Researcher: The target is a bacterial rhodanese-related sulfurtransferase: MTDDNLSWLSRWYLAQCDGDWEHSHGVTIGTLDNPGWWLRIDLSGTPMEGRAFARVEHGEPSSDLDEWQLTGSWWVAQVKGGTFEVACGPLDLVAAVGVFRRWVATLA

The starting minibinder is: QEEEERLTKEEIKKRINIKMFRAFTDIQFEIQAFRYGGGKDAAEIFNKDFFKRLANRYNINSFSPEERERFLEMFSKIKRKLERRQ

Modelled complex:
């Protein structure tokens, strides 16, 4: 029922909505200037604020970076300035959300 | 010995590829942060100060001539793509 990562992200977002947070914070998903996606999540006022996150890098890039960014499976995630963000390949958005989901799961 | 030399060259090539990929993704993060903050023309971020920050982050003075050429080519290519979208 709730196992796909985008459904999970929707529920996580709703859980942060307390009548105040959602008016100044949120989740942003967009496309890169090259093939791929960017996901940004405000952490201020959430349980993840201030928690450690080790930068995640996935993928074995080739010397033909243009081809790799298009055809490869890749994502890079980091926390900077109170924000979780990940960039990923065109087919990797669900996996990229999974990085955040797994990090939130460490609260248990 | 010749096989060991070939494997070492392949390892160096993989490390170069990873460095370029890291630089690529860092540039993408900077572009997206600029746009999220209301920036209209992302090509604006491609100035001397931005290049210096990336060059320092990756310590490009320690790069081989090939690594530096690939870094500069990647940086310039992204800049040109942004300029063409105007």
């Amino acid at each position: 029922m709730t196992d796909d990562n985008l459904s999970w992200l929707s529920r996580w977002y709703l859980a942060q909505c307390d009548g105040d947070w959602e008016h100044s914070h949120g989740v942003t998903i967009g496309t890169l200037d090259n093939p791929g996606w960017w996901l940004r999540i405000d952490l201020s006022g959430t349980p993840m604020e201030g928690r450690a996150f080790a930068r995640v890098e996935h993928g074995e890039p080739s010397s033909d970076l243009d081809e790799w960014q298009l055809t490869g499976s890749w994502w890079v995630a980091q926390v900077k300035g109170g924000t979780f963000e990940v960039a990923c390949g065109p087919l990797d958005l669900v996996a990229a959300v999974g990085v955040f989901r797994r990090w939130v799961a460490t609260l248990a | 010995q010749e096989e060991e030399e070939r494997l070492t060259k392949e390892e160096i090539k993989k490390r170069i590829n990873i460095k370029m990929f890291r630089a690529f993704t860092d540039i993408q993060f900077e572009i997206q942060a600029f746009r999220y903050g209301g920036g209209k023309d992302a090509a604006e971020i491609f100035n001397k100060d931005f290049f210096k920050r990336l060059a320092n982050r990756y310590n490009i003075n320690s790069f081989s001539p090939e690594e530096r050429e690939r870094f500069l080519e990647m940086f310039s290519k992204i800049k040109r793509k942004l300029e063409r979208r105007q």

Modeller: Every structure and binding effect discussed here is computed, not measured.

Researcher: How does the binder fare with phenylalanine 29 to serine, glutamine 32 to phenylalanine, lysine 77 to isoleucine and lysine 81 to arginine?

Modeller: Far worse than the start, by prediction, with no reliable placement on the target. In binder helix 1, Phe29 originally rests against target Trp38, Val76, Gln78, Glu85, Val86 and Ala87. Serine is probably too small to cover that patch, and isoleucine cannot keep Lys77's salt bridge to target Asp66.

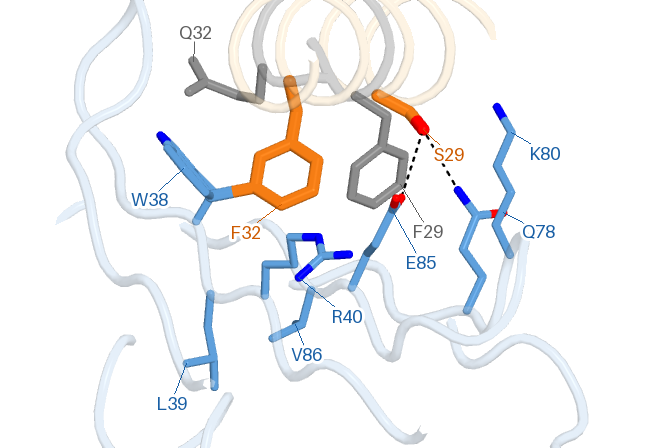
Phenylalanine 29 to serine and glutamine 32 to phenylalanine, with old side chains gray, new ones orange, and target residues including Trp38 and Glu85 blue. The close-ups each come from a single predicted structure, whose polar contacts are dashed; a bond that most other predictions lack is treated as absent in the text.

Researcher: Is binding tighter or looser with phenylalanine 24 to histidine, phenylalanine 29 to alanine, arginine 35 to tyrosine and lysine 77 to glutamate?

Modeller: Much looser than the start in the prediction, and the bound arrangement is uncertain. Alanine removes the binder's Phe29 ring, while glutamate puts a negative charge where lysine pairs with target Asp66. Either could hurt.

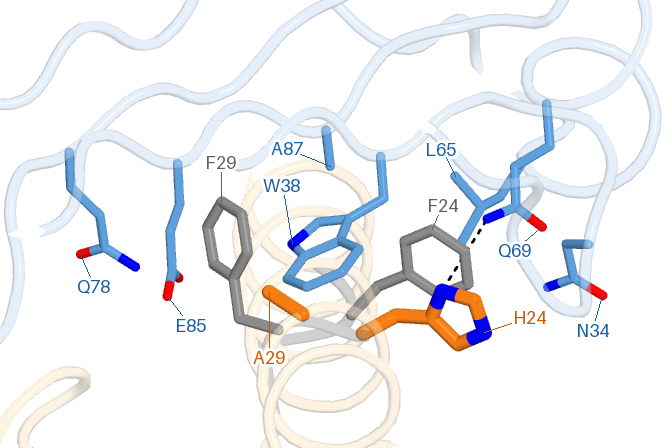
Phenylalanine 29 to alanine and phenylalanine 24 to histidine, with target Trp38, Leu65 and Gln69.

Researcher: Is it a worse binder after phenylalanine 24 to lysine, aspartate 26 to glutamate, phenylalanine 29 to lysine and arginine 35 to histidine?

Modeller: Yes, it is predicted to bind worse than the start. The new Lys24 and Lys29 form salt bridges with target Asp66 and Glu85, respectively. However, position 29 loses target Val76 and Ala87, and position 26 trades its bridge to target Arg55 for a place near the like-charged Glu85. The new charge pairs apparently cannot repay those losses.

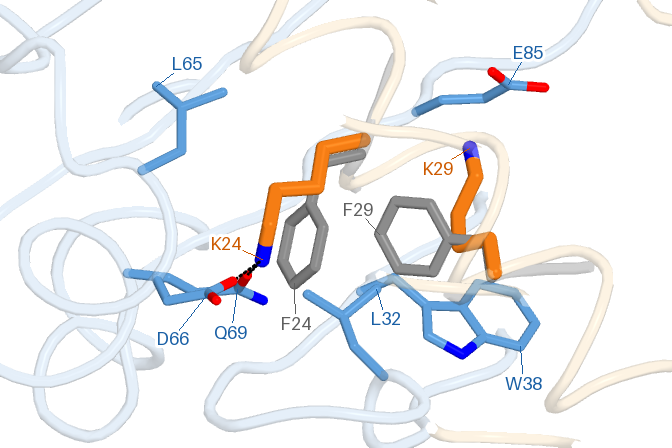
Phenylalanines 29 and 24 to lysine, with the old binder laid onto the new pose beside target Trp38, Asp66 and Glu85.

Researcher: Should I prioritize phenylalanine 21 to glutamate, arginine 22 to aspartate, glutamine 28 to isoleucine and arginine 85 to histidine?

Modeller: No, predicted binding falls sharply, and no convincing complex emerges. Binder Phe21 normally nestles among target Pro61, Leu65, Trp68, Trp74 and Val76, while Arg22 pairs with target Glu57. Acidic replacements probably suit neither the hydrophobic pocket nor its negative neighbour.

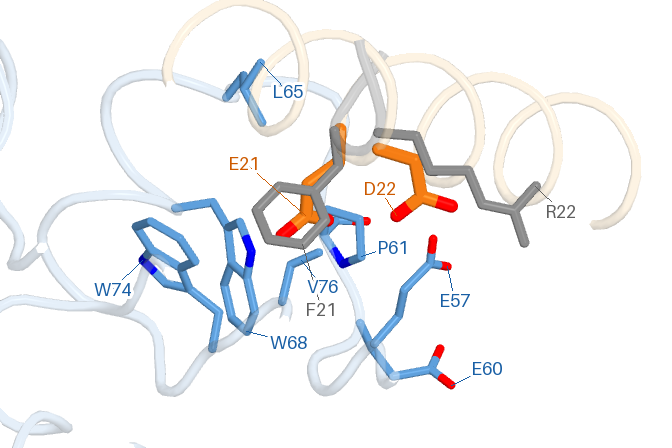
Phenylalanine 21 to glutamate and arginine 22 to aspartate, laid onto the earlier pose beside target Glu57, Trp68 and Trp74.

Researcher: How does a design with phenylalanine 21 to tryptophan, phenylalanine 29 to tryptophan, arginine 70 to isoleucine and lysine 81 to methionine fare?

Modeller: Far worse, as modelled, without a dependable pose. Both binder phenylalanines are closely surrounded by target residues, so larger rings may not fit, though neither substitution is isolated.

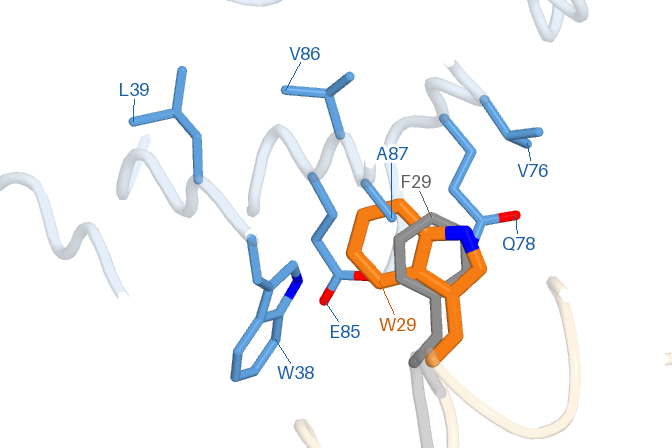
Phenylalanine 29 to tryptophan, with target Trp38, Val76 and Gln78.

Researcher: Tighter or looser with phenylalanine 21 to methionine, phenylalanine 24 to tyrosine and leucine 82 to isoleucine?

Modeller: Neither; predicted affinity roughly matches the start, which remains the best design so far. Binder Met21 keeps target Pro61 and Trp68 but loses the rest of the pocket. Tyr24 still lies against target Leu65 and Gln69 and adds a hydrogen bond to the latter, so gains and losses may cancel.

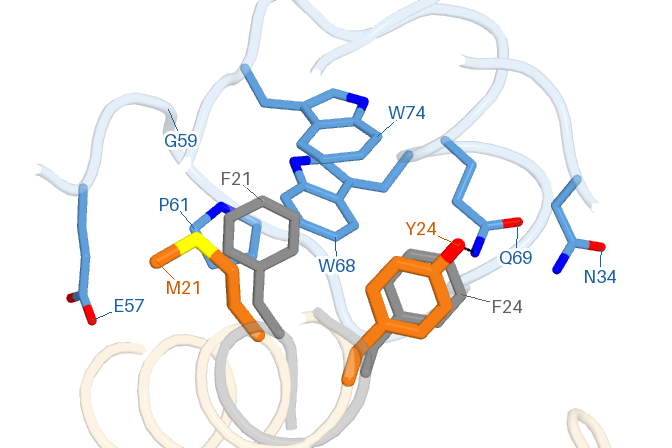
Phenylalanine 21 to methionine and phenylalanine 24 to tyrosine, with target Pro61, Trp68 and Gln69.

Researcher: Is binding worse after phenylalanine 21 to tryptophan, glutamine 28 to leucine, isoleucine 31 to tyrosine and arginine 85 to histidine?

Modeller: Yes, it is predicted to be far worse, and the binder cannot be placed with confidence. Its original residues 28, 31 and 85 only graze the target around Asp33, which makes crowding by Trp21 a plausible cause.

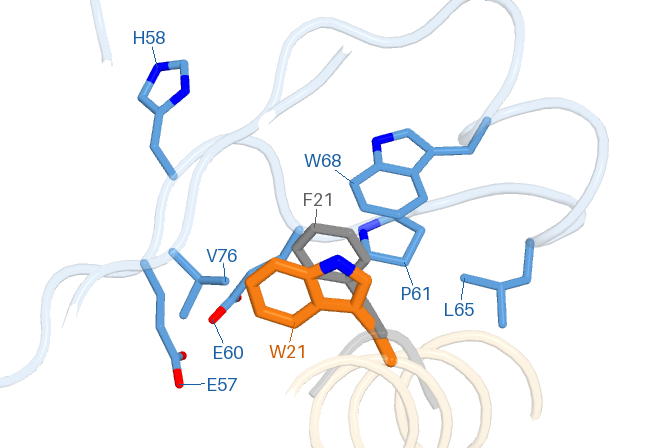
Phenylalanine 21 to tryptophan, with target Pro61, Leu65 and Trp68.

Researcher: Should I prioritize asparagine 17 to tyrosine, glutamine 32 to methionine and leucine 82 to lysine?

Modeller: No, expected binding drops steeply. Binder Asn17 lies along the target's Pro61 to Ser63 loop and hydrogen bonds to its backbone, while Gln32 meets target Leu32 and Trp38. Tyrosine may be too bulky for that loop, but there is no trustworthy new pose to check.

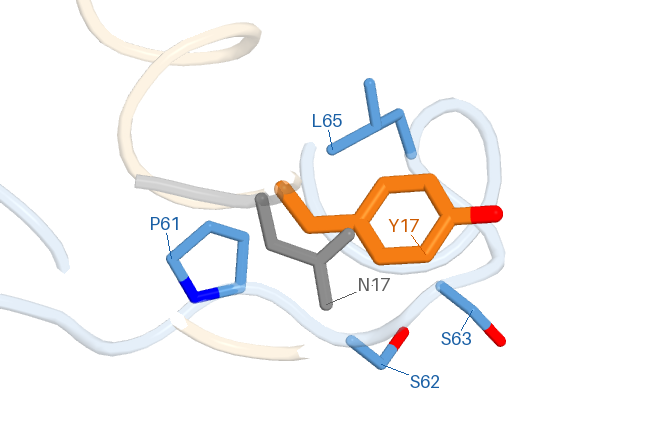
Asparagine 17 to tyrosine, with target Pro61, Ser62 and Ser63.

Researcher: How does the binder fare with isoleucine 18 to glutamine, alanine 33 to asparagine, asparagine 47 to threonine and lysine 81 to arginine?

Modeller: Better, by prediction, so this becomes the best design so far and all four substitutions carry forward. In binder helix 3, Lys81 only brushes target Asn34 and Asp66, whereas Arg81 hydrogen bonds to the first and forms a salt bridge with the second. Binder Asn33 adds a hydrogen bond to target Glu85, Gln18 keeps the contact with target Pro61, and Thr47 has no lasting contact. The added polar bonds probably help, though the credit cannot be divided.

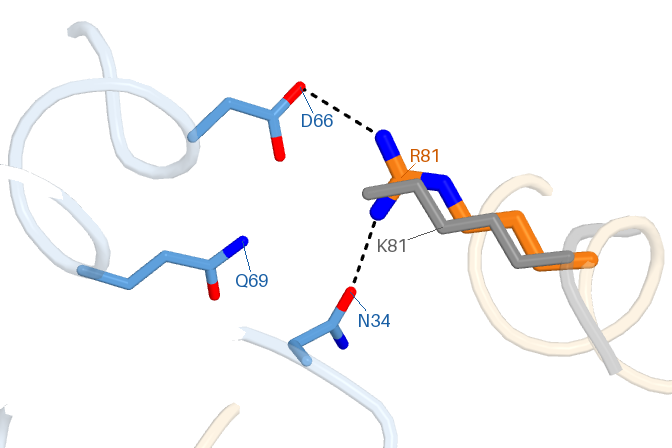
Lysine 81 to arginine, with target Asn34, Asp66 and Gln69.

Researcher: Against that design, is binding tighter or looser with arginine 22 to tyrosine, tyrosine 36 to glutamine, tyrosine 58 to valine and arginine 81 to histidine?

Modeller: Much looser, as computed. Binder Tyr22 reaches target Val76 and the His58 backbone but gives up the Glu57 salt bridge. Position 36 loses its hydrogen bond to target Arg40, and position 81 lets go of target Asn34 and Asp66. Those losses seem to outweigh the gains.

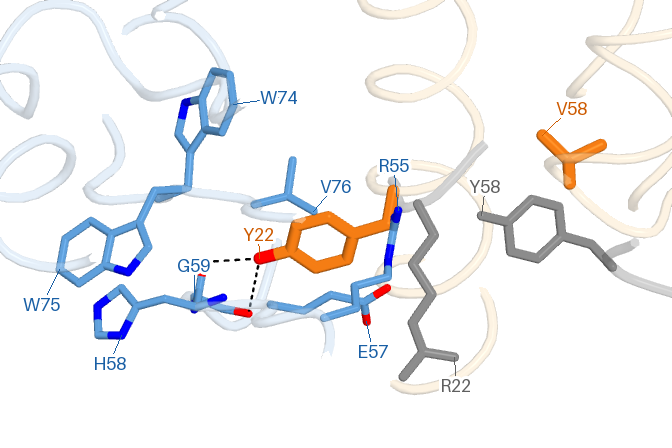
Arginine 22 to tyrosine and tyrosine 58 to valine, with target Glu57, His58 and Val76.

Researcher: Is it a worse binder after arginine 22 to serine, phenylalanine 63 to methionine and leucine 82 to alanine?

Modeller: No, it is predicted to bind better, and all three join the best design so far. Binder Ser22 replaces the salt bridge to target Glu57 with a hydrogen bond. The smaller Ala82 largely withdraws from target Asp33, and binder Arg85 settles against that aspartate, perhaps because it has more room. Binder loop residue 63 makes no steady contact either way, so the contacts cannot explain any part it plays.

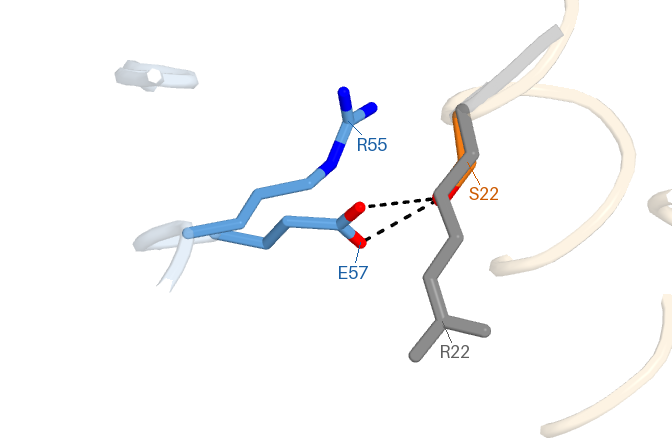
Arginine 22 to serine, with target Arg55 and Glu57.

Researcher: Should I prioritize asparagine 17 to arginine, threonine 25 to tyrosine, aspartate 26 to glutamine and phenylalanine 29 to asparagine?

Modeller: No, modelled binding falls a long way. Binder Tyr25 gains contacts, and Asn29 hydrogen bonds to target Trp38 and Glu85. That apparently cannot replace the Phe29 ring's broad packing, Asp26's bridge to target Arg55 and Asn17's close fit against the target loop.

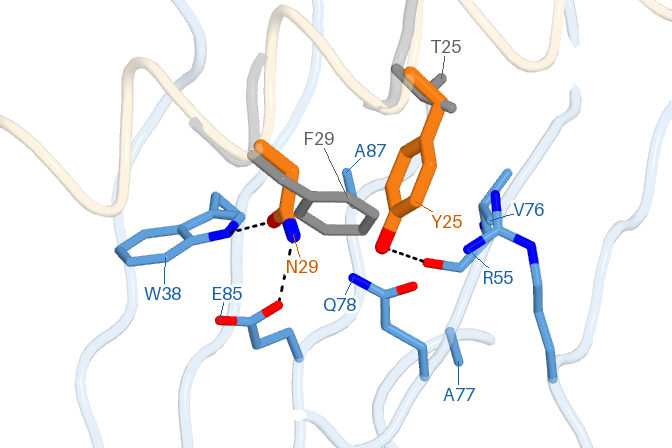
Phenylalanine 29 to asparagine and threonine 25 to tyrosine, with target Trp38, Arg55 and Glu85.

Researcher: How does a design with phenylalanine 24 to valine, phenylalanine 29 to tyrosine, tyrosine 36 to arginine and arginine 85 to tyrosine fare?

Modeller: About equally in the prediction, so the best design so far stands. Binder Tyr29 preserves most of the ring's packing and hydrogen bonds to the target backbone at Val76 and Ala87. That may offset the binder's costs: Val24 makes little contact, Arg36 faces the like charge of target Arg40, and Tyr85 loses target Asp33.

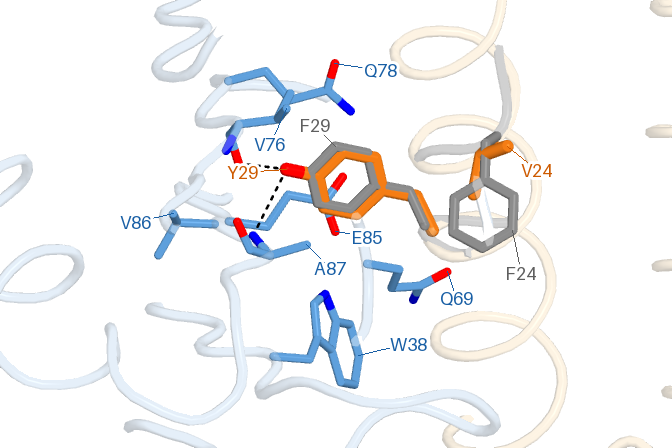
Phenylalanine 29 to tyrosine and phenylalanine 24 to valine, with target Gln69, Val76 and Ala87.

Researcher: Tighter or looser with phenylalanine 21 to leucine, phenylalanine 29 to histidine and isoleucine 31 to asparagine?

Modeller: Far looser, by prediction, with no well-defined complex. Leucine offers less surface to target Trp68 and Trp74, and histidine brings a smaller, more polar ring to target Trp38. Weakening both anchors together may be too much.

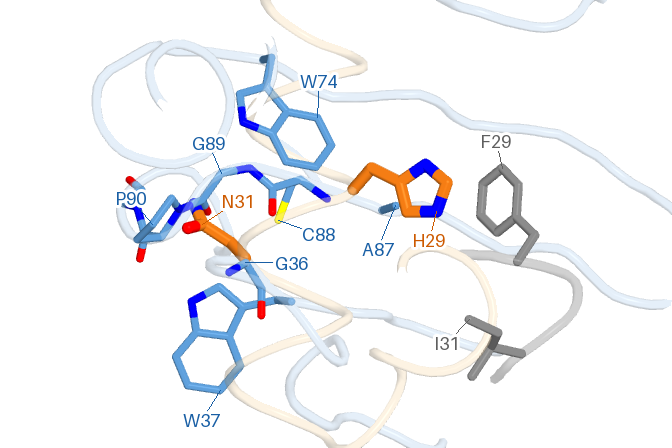
Phenylalanine 29 to histidine and isoleucine 31 to asparagine, laid onto the earlier pose, with target Trp37, Trp74 and Ala87.

Researcher: Is binding worse after phenylalanine 21 to tyrosine, serine 22 to arginine and arginine 70 to glycine?

Modeller: Yes, it is computed to be worse. Binder Tyr21 hydrogen bonds to the target backbone at His58 and Trp75 but leaves Leu65 and Gln69. Arg22 regains its bridge to target Glu57, while Gly70 loses arginine's packing and backbone hydrogen bond at target Ser63. Glycine may also destabilize helix 3.

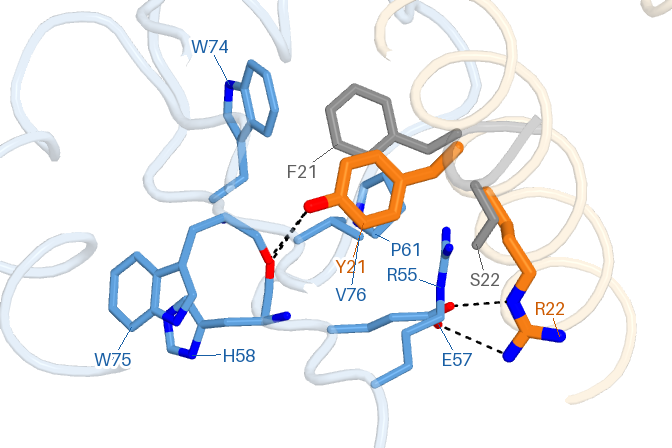
Phenylalanine 21 to tyrosine and serine 22 to arginine, with target Glu57, His58 and Trp75.

Researcher: Should I prioritize threonine 25 to tyrosine, arginine 81 to histidine and alanine 82 to glycine?

Modeller: No, predicted binding falls heavily, leaving the pose unresolved. Histidine probably cannot reproduce Arg81's bonds to target Asn34 and Asp66. Extra bulk where binder Thr25 meets target Val76, or a glycine within helix 3, could also contribute.

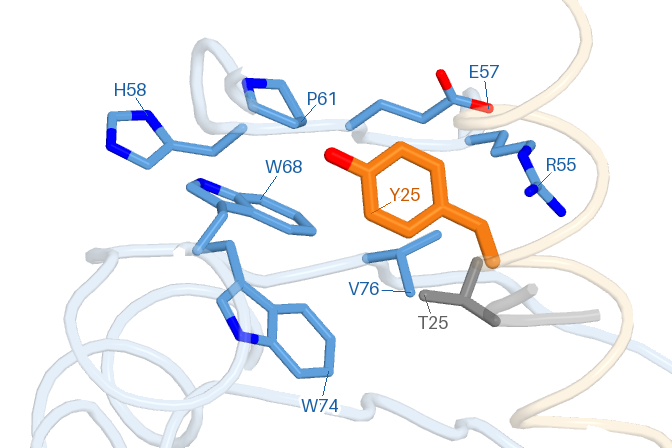
Threonine 25 to tyrosine, with target Arg55, Trp74 and Val76.

Researcher: Which design is best overall?

Modeller: The one combining isoleucine 18 to glutamine, arginine 22 to serine, alanine 33 to asparagine, asparagine 47 to threonine, phenylalanine 63 to methionine, lysine 81 to arginine and leucine 82 to alanine. It is predicted to bind far better than the start, with a confidently modelled interface.

Its sequence is: QEEEERLTKEEIKKRINQKMFSAFTDIQFEIQNFRYGGGKDAAEIFTKDFFKRLANRYNINSMSPEERERFLEMFSKIKRRAERRQ

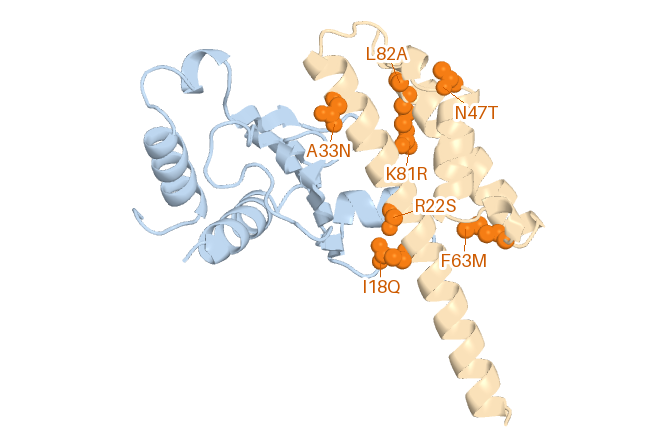
The final complex, with the target pale blue, the binder pale orange and side chains that differ from the start as orange spheres.

Researcher: What does this target want from a binder?

Modeller: The predictions favor two phenylalanines on binder helix 1: Phe21 in the pocket around target Trp68 and Trp74, and Phe29 against target Trp38 and Val76. Methionine at 21 and tyrosine at 29 appear tolerable, as do tyrosine and valine at 24.

Around these anchors, they favor matched polar groups. Binder Gln18 and Ser22 meet target Glu57, Asp26 meets target Arg55, Glu30 meets target Lys80, Asn33 meets target Glu85, and Tyr36 meets target Arg40. Binder helix 3 supplies positive charge, with Lys77 and Arg81 for target Asp66 and Arg85 for target Asp33.

Because the substitutions come in groups, rules for single positions are inferences. Still, the predictions argue against tryptophan or charge at either anchor, small or polar replacements for Phe29 other than tyrosine, bulky replacements for Asn17, and histidine at binder position 81.